Side-chain swaps in a minibinder against ClpS

The target is ClpS, the adapter protein of the ATP-dependent Clp protease, from Verrucomicrobiota.

Target sequence: MAVAQLTSPEVVKEESVEDKVKEAFDQLWGVIVWNDPINLMSYVVYVFQRVLKMSKQDATRHMLEVHNKGKSMVAKETKEKAELLVHQLQGFGLQATMEKT

Starting binder, 85 residues: DEYLERRLGMDQDDFMDMYDYIFDNLKSARRDDAERIMREYIRDFLRRKGLPQFTDDELMRLIRRLLPPGIFEEGNPFLRFLLNQ

Computed backbone of the complex, before any changes:
Amino acid sequence: MAVAQLTSPEVVKEESVEDKVKEAFDQLWGVIVWNDPINLMSYVVYVFQRVLKMSKQDATRHMLEVHNKGKSMVAKETKEKAELLVHQLQGFGLQATMEKT
Amino acid sequence: DEYLERRLGMDQDDFMDMYDYIFDNLKSARRDDAERIMREYIRDFLRRKGLPQFTDDELMRLIRRLLPPGIFEEGNPFLRFLLNQ
């Protein structure tokens, strides 16, 4: 694999470069928060606003999805960012996981 | 269910301020200081808002509902996360 061969697109840019761009794009991960009746709704909204940088309206909508439907996908990010968000959400006491989208 | 939360008469902006205060003080305080600081803050907030007073026992039960369970226990991974922020 030659890789490494990141070649420029104009110089026999190997399909591997274009394929790697596609694969990176296709490797987005969803961050899922699961219902946990122990946590208060106001606390969940707080965490969504502070960790996920949501507006109050978006945080409330996602919190209601978690409460009413059992879970909500609250972010879609690269693998590394999703891992960071999951760890931060878990650190605030929420039940969070990630999955390929 | 958030029945006790509604009795506080706090809107979400009040909760944001309260949680920010709690977590900022947990980063720098011993565990027993954090409980006392939260109790003092909530009592002062209720007094400023003209809301009903709670007994100390009621207030501690309410505070423990406002945060994830076990936040005040030694060895709590949640506290370790906060201290590393």
């Amino acid at each position: 694999m030659a890789v490494a061969q990141l070649t420029s697109p104009e110089v026999v840019k190997e399909e591997s470069v274009e394929d790697k761009v596609k694969e990176a794009f296709d490797q987005l991960w969803g961050v899922i928060v699961w219902n946990d009746p122990i946590n208060l709704m106001s606390y969940v909204v707080y965490v969504f606003q502070r960790v996920l940088k949501m507006s109050k309206q978006d945080a409330t909508r996602h919190m209601l999805e978690v409460h009413n439907k059992g879970k909500s996908m609250v972010a879609k990010e690269t693998k590394e960012k999703a891992e960071l968000l999951v760890h931060q959400l878990q650190g605030f006491g929420l039940q969070a996981t990630m999955e390929k989208t | 269910d958030e029945y006790l939360e509604r009795r506080l008469g706090m809107d979400q902006d009040d909760f944001m301020d309260m949680y920010d205060y709690i977590f900022d003080n947990l980063k720098s305080a011993r565990r027993d200081d954090a409980e006392r600081i939260m109790r003092e803050y909530i009592r002062d907030f209720l007094r400023r808002k003209g809301l009903p007073q709670f007994t100390d026992d009621e207030l501690m039960r309410l505070i423990r509902r406002l945060l994830p369970p076990g936040i005040f226990e030694e060895g709590n991974p949640f506290l370790r996360f906060l201290l590393n922020q």

The site on ClpS comprises a loop at Ile38 to Leu40, a helical surface bearing Ser42, Tyr43, Val45, Tyr46, Gln49, Arg50 and Lys56, and a patch around Gly91 and Phe92. The binder faces it mainly with helix 2, supported by helix 5 and the preceding loop. All structures and outcomes here are computed, and binding has not been measured. Each design makes one swap in the incumbent, the best binder so far.

For the Phe81 to Thr variant, the predicted strength of binding grows. Phe81, in helix 5, lies against target Gln88, Gly91 and Phe92, whereas threonine makes no lasting contact. Binder Asn76 gains a hydrogen bond to the target Gly91 backbone, while binder Arg65 and Pro68 release target Ile38 and Gly93, respectively. Removing the bulky ring may let the binder settle differently. Thr81 is carried forward.

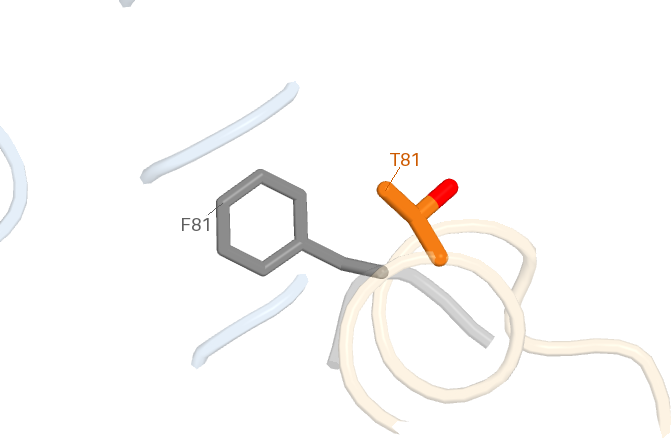
Phe81 to Thr, with the old side chain gray and the new one orange; target residues, blue in close-ups, are too distant to appear here. Here and below, any dashes link polar atoms that lie close in one sampled model; the discussion ignores those that don't recur across predictions.

Pro68 to Trp is expected to weaken the complex greatly. This loop position trades target Tyr43 for Ile38, and binder Asn76 loses its new hydrogen bond. The large indole probably cannot fit where the compact proline ring meets the tyrosine. Pro68 stays.

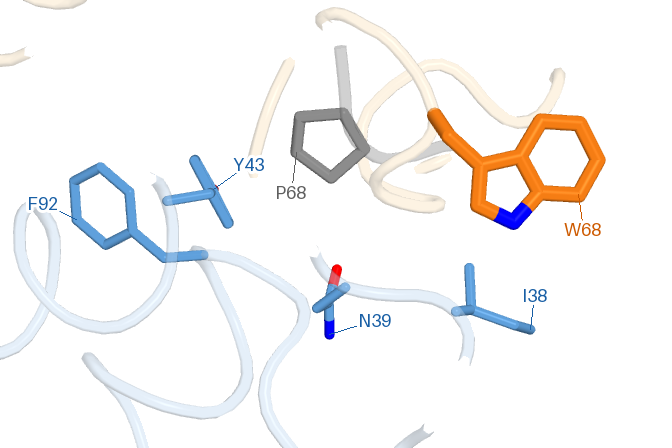
Pro68 to Trp, with target Ile38, Asn39, Tyr43 and Phe92.

With Met16 to Asn on the binder, modelled binding is up against the incumbent. Methionine, in helix 2, rests against target Tyr46 and Gln49; asparagine keeps the first contact and hydrogen bonds to Gln49, suggesting that an amide better suits this polar neighbor. Binder Asp24 also gains a salt bridge to target Arg50, although binder Gln12 loses a hydrogen bond to target Ser42. Asn16 is carried forward.

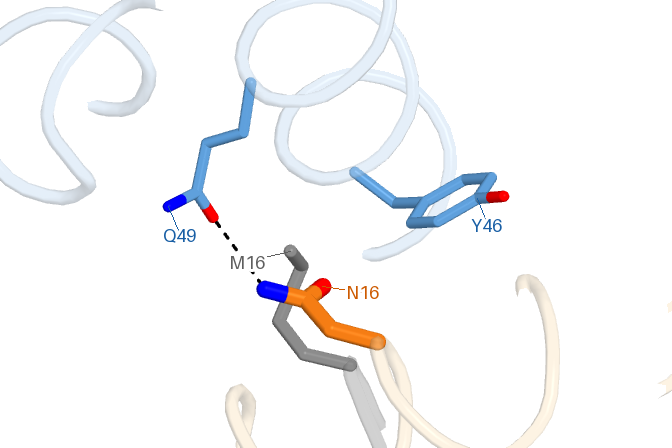
Met16 to Asn, with target Tyr46 and Gln49.

Gln12 to Glu, compared with the incumbent, is predicted to reduce affinity. The helix 2 glutamine hydrogen bonds to the target Ser42 backbone and touches Ser42, Val45 and Lys56. Glutamate retains only Lys56, plausibly because a carboxylate cannot donate a hydrogen bond as the amide can. Gln12 stays.

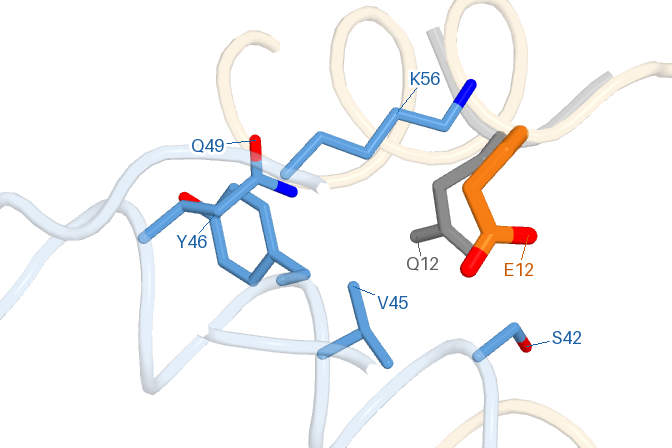
Gln12 to Glu, with target Ser42, Val45 and Lys56.

For the Asp20 to Leu variant, the computed strength of binding shrinks. Asp20, in helix 2, hydrogen bonds to target Tyr46 and forms a salt bridge with Arg50. Leucine can do neither and only grazes both, which likely explains the decline. The bridge from binder Asp24 also disappears, and the swap is dropped.

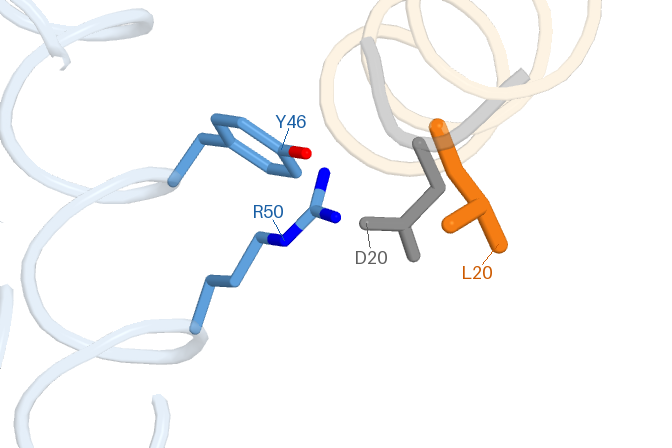
Asp20 to Leu, with target Tyr46 and Arg50.

Ile71 to Val is expected to strengthen the complex. Both side chains reach from the binder loop to target Phe92, so the contacts do not explain the gain from a residue one carbon smaller. Val71 joins the incumbent.

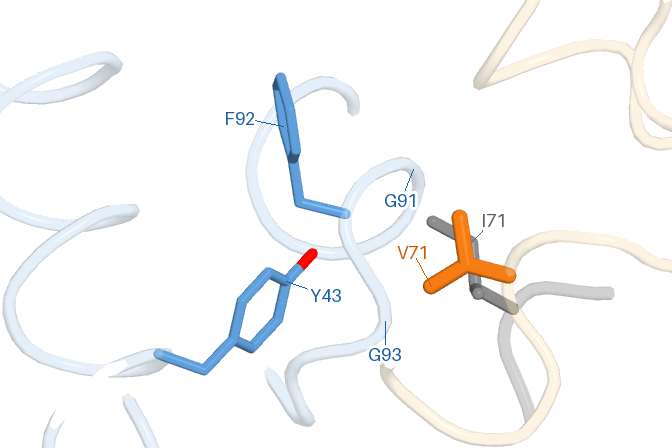
Ile71 to Val, with target Tyr43, Gly91, Phe92 and Gly93.

With Phe23 to Gly, predicted binding is sharply down. The helix 2 ring sits among target Tyr43, Tyr46 and Phe92, and glycine presumably leaves this aromatic cluster unfilled. The binder shifts, bringing its Phe78 to target Tyr43 and its Thr81 to target Gly91, while its Asp24, Arg65 and Val71 lose their partners. Phe23 stays.

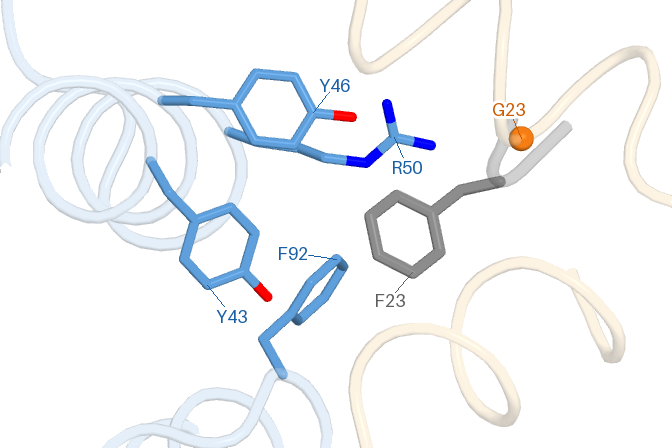
Phe23 to Gly, with target Tyr43, Tyr46, Arg50 and Phe92.

Gln85 to Ile is predicted to reduce affinity greatly. The terminal glutamine has no stable partner, whereas isoleucine reaches target Gln88 and Phe92. Binder Gln12 regains its lost hydrogen bond, but binder Phe78 leaves target Gly91 and binder Arg65 leaves target Leu40. The new hydrophobic contact may draw helix 5 out of place. The swap is dropped.

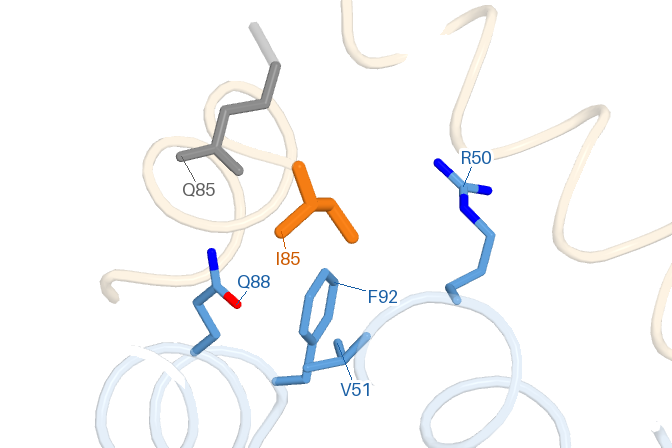
Gln85 to Ile, with target Arg50, Val51, Gln88 and Phe92.

For the Leu79 to Trp variant, modelled binding strength shrinks markedly. Neither residue at this helix 5 position holds a target contact, so the effect is probably indirect, through crowding within the binder. Binder Lys27 comes near the like charge of target Arg50, and binder Arg65 and Val71 lose their contacts. Leu79 stays.

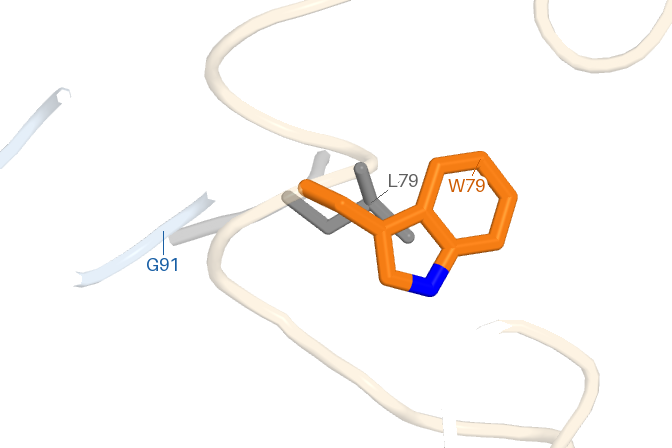
Leu79 to Trp, with target Gly91.

Leu82 to Ile is expected to weaken the complex substantially. Leucine only brushes target Phe92; isoleucine meets it more fully, while binder Arg65 leaves target Leu40. These contacts hardly explain the loss, though branching next to the backbone may suit helix 5 poorly. The swap is dropped.

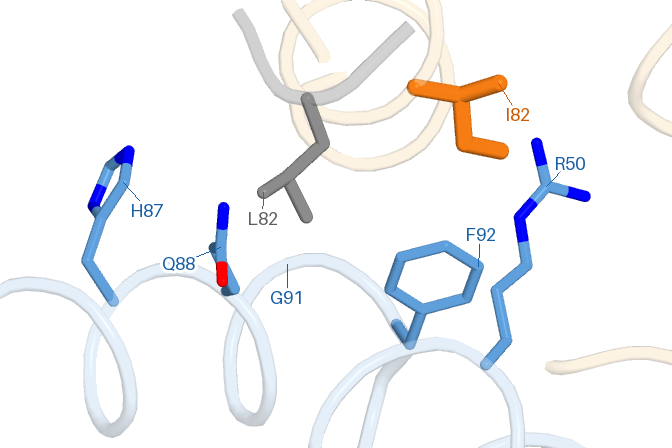
Leu82 to Ile, with target His87, Gln88, Gly91 and Phe92.

With Asp13 to Ala, computed binding falls far below that of the incumbent. Alanine removes the helix 2 salt bridge to target Lys56, which appears to be an important anchor. Binder Arg65 again loses its contact, and a new one between binder Asp1 and target Met41 does not compensate. Asp13 stays.

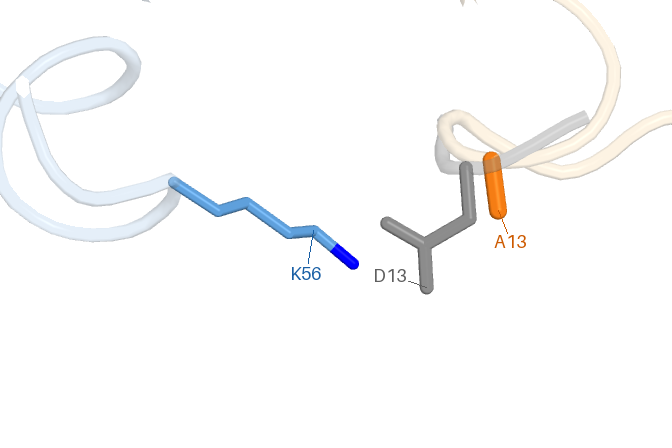
Asp13 to Ala, with target Lys56.

Leu51 to Lys is predicted to roughly preserve affinity. Neither loop residue engages the target, which may be why the added charge is tolerated. Binder Asp1 gains contacts with target Leu40 and Met41 as binder Arg65 leaves Leu40. The incumbent is retained.

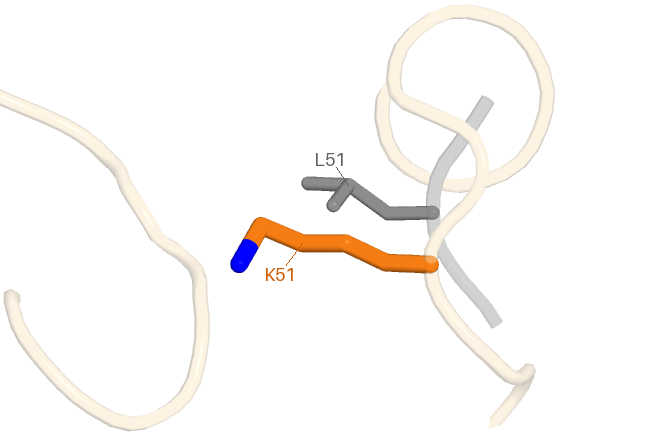
Leu51 to Lys, with no target residue near enough to draw.

For the Phe23 to Leu variant, the predicted strength of binding persists. Leucine keeps target Phe92 but gives up Tyr43 and Tyr46, and the salt bridge from binder Asp24 is lost. Set beside the glycine design, this suggests that hydrophobic bulk matters more here than aromaticity. Phe23 stays.

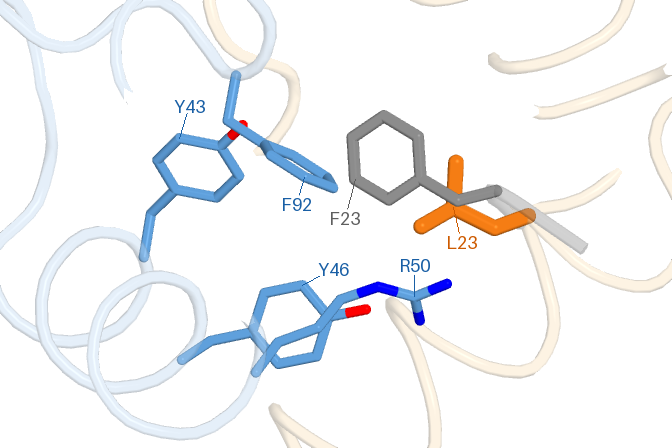
Phe23 to Leu, with target Tyr43, Tyr46, Arg50 and Phe92.

Asp20 to Leu, now in the binder carrying Val71, is expected to weaken the complex again. The hydrogen bond to target Tyr46 and salt bridge to Arg50 give way to glancing contacts, and binder Arg65 leaves target Leu40. The repeat supports a preference for a carboxylate, and Asp20 stays.

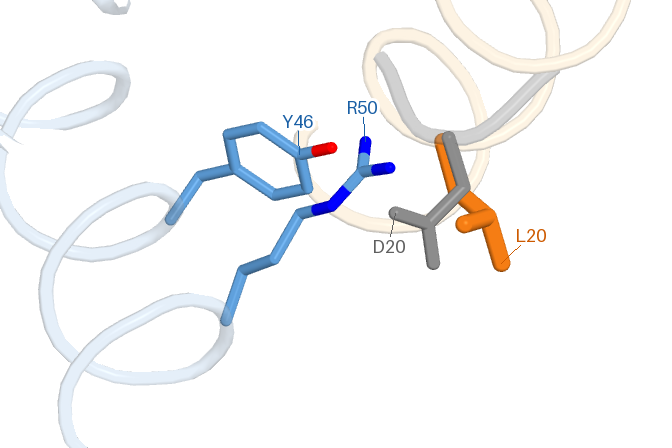
Asp20 to Leu, with target Tyr46 and Arg50.

With Pro68 to Tyr, modelled binding is steeply down. Tyrosine loses target Tyr43 without finding another partner, and the bridge from binder Asp24 breaks. Like tryptophan, it seems too large for this spot, and it is dropped.

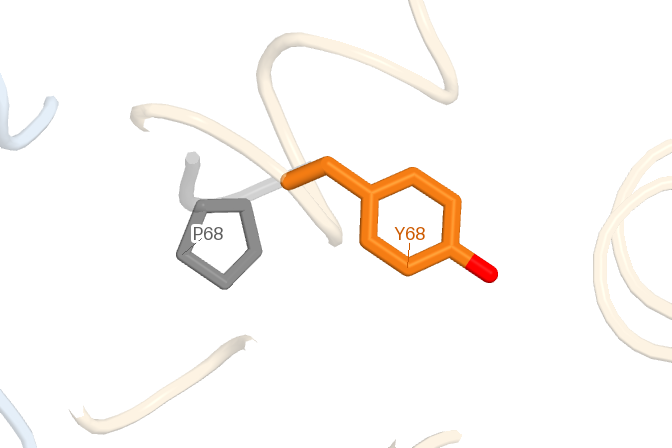
Pro68 to Tyr, with no target residue near enough to draw.

Asp24 to Asn is predicted to reduce affinity greatly. The helix 2 salt bridge to target Arg50 dwindles to a marginal contact. Because the Leu23 design loses that bridge without evident cost, negative charge near the arginine may matter more than the particular pairing. Asp24 stays.

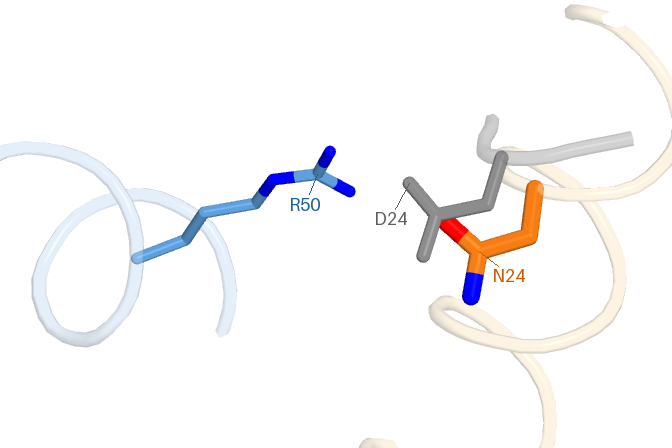
Asp24 to Asn, with target Arg50.

For the Pro68 to Val variant, computed binding strength shrinks, though less than with the aromatic swaps. Valine still meets target Tyr43, but binder Phe23 loses that tyrosine and binder Arg65 loses target Leu40. Proline probably contributes loop shape as well as compactness, and it stays.

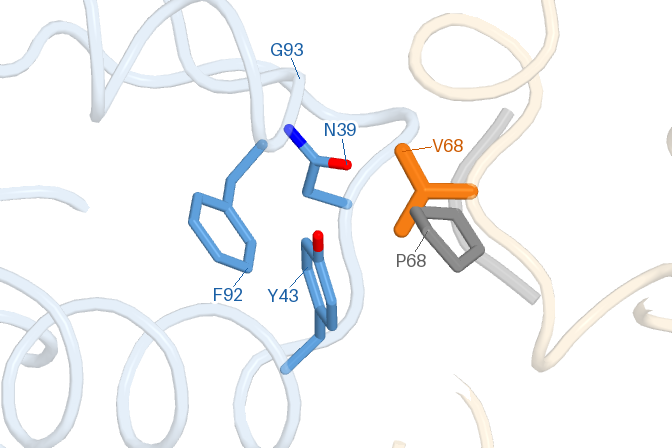
Pro68 to Val, with target Asn39, Tyr43, Phe92 and Gly93.

Leu82 to Phe is expected to leave the complex about as stable as before. Like isoleucine, phenylalanine makes fuller contact with target Phe92 while binder Arg65 leaves target Leu40. The differing outcomes therefore suggest that side-chain shape matters more than those contacts. The incumbent is retained.

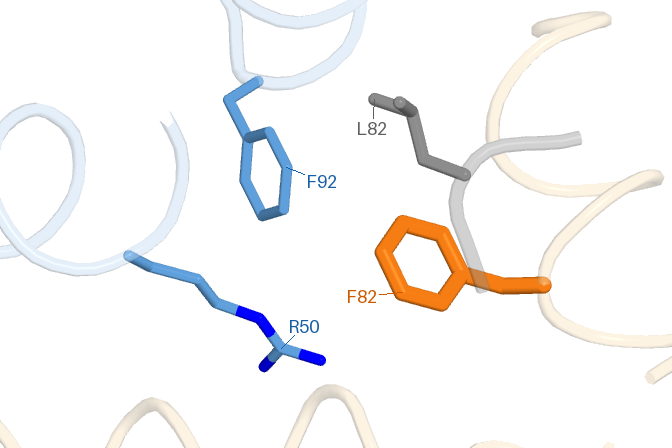
Leu82 to Phe, with target Arg50 and Phe92.

The best design overall combines Phe81 to Thr, Met16 to Asn and Ile71 to Val. It is predicted to bind far better than the start, with a confidently modelled interface.

Final sequence: DEYLERRLGMDQDDFNDMYDYIFDNLKSARRDDAERIMREYIRDFLRRKGLPQFTDDELMRLIRRLLPPGVFEEGNPFLRTLLNQ

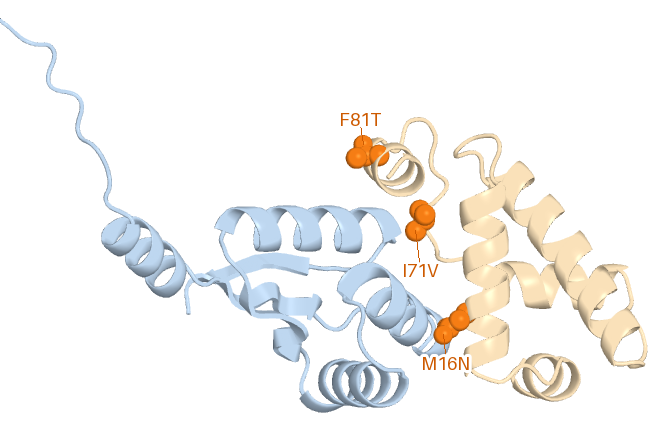
The final complex, with the target pale blue, the binder pale orange and the side chains that differ from the start as orange spheres.

The predictions favor a binder whose helix 2 carries the interface, with acidic side chains at position 13 for target Lys56 and at 20 and 24 for target Arg50. They favor amides at binder positions 12 and 16, facing target Ser42 and Gln49, and a sizeable hydrophobic residue, Phe or Leu, at 23 beside the target's aromatic cluster. Elsewhere on the binder they prefer compact residues: proline at 68 against target Tyr43, valine at 71 against target Phe92, and threonine at 81. They disfavor neutralizing the three aspartates, as well as glutamate at 12, glycine at 23, large rings at 68, tryptophan at 79 and isoleucine at 82 or 85.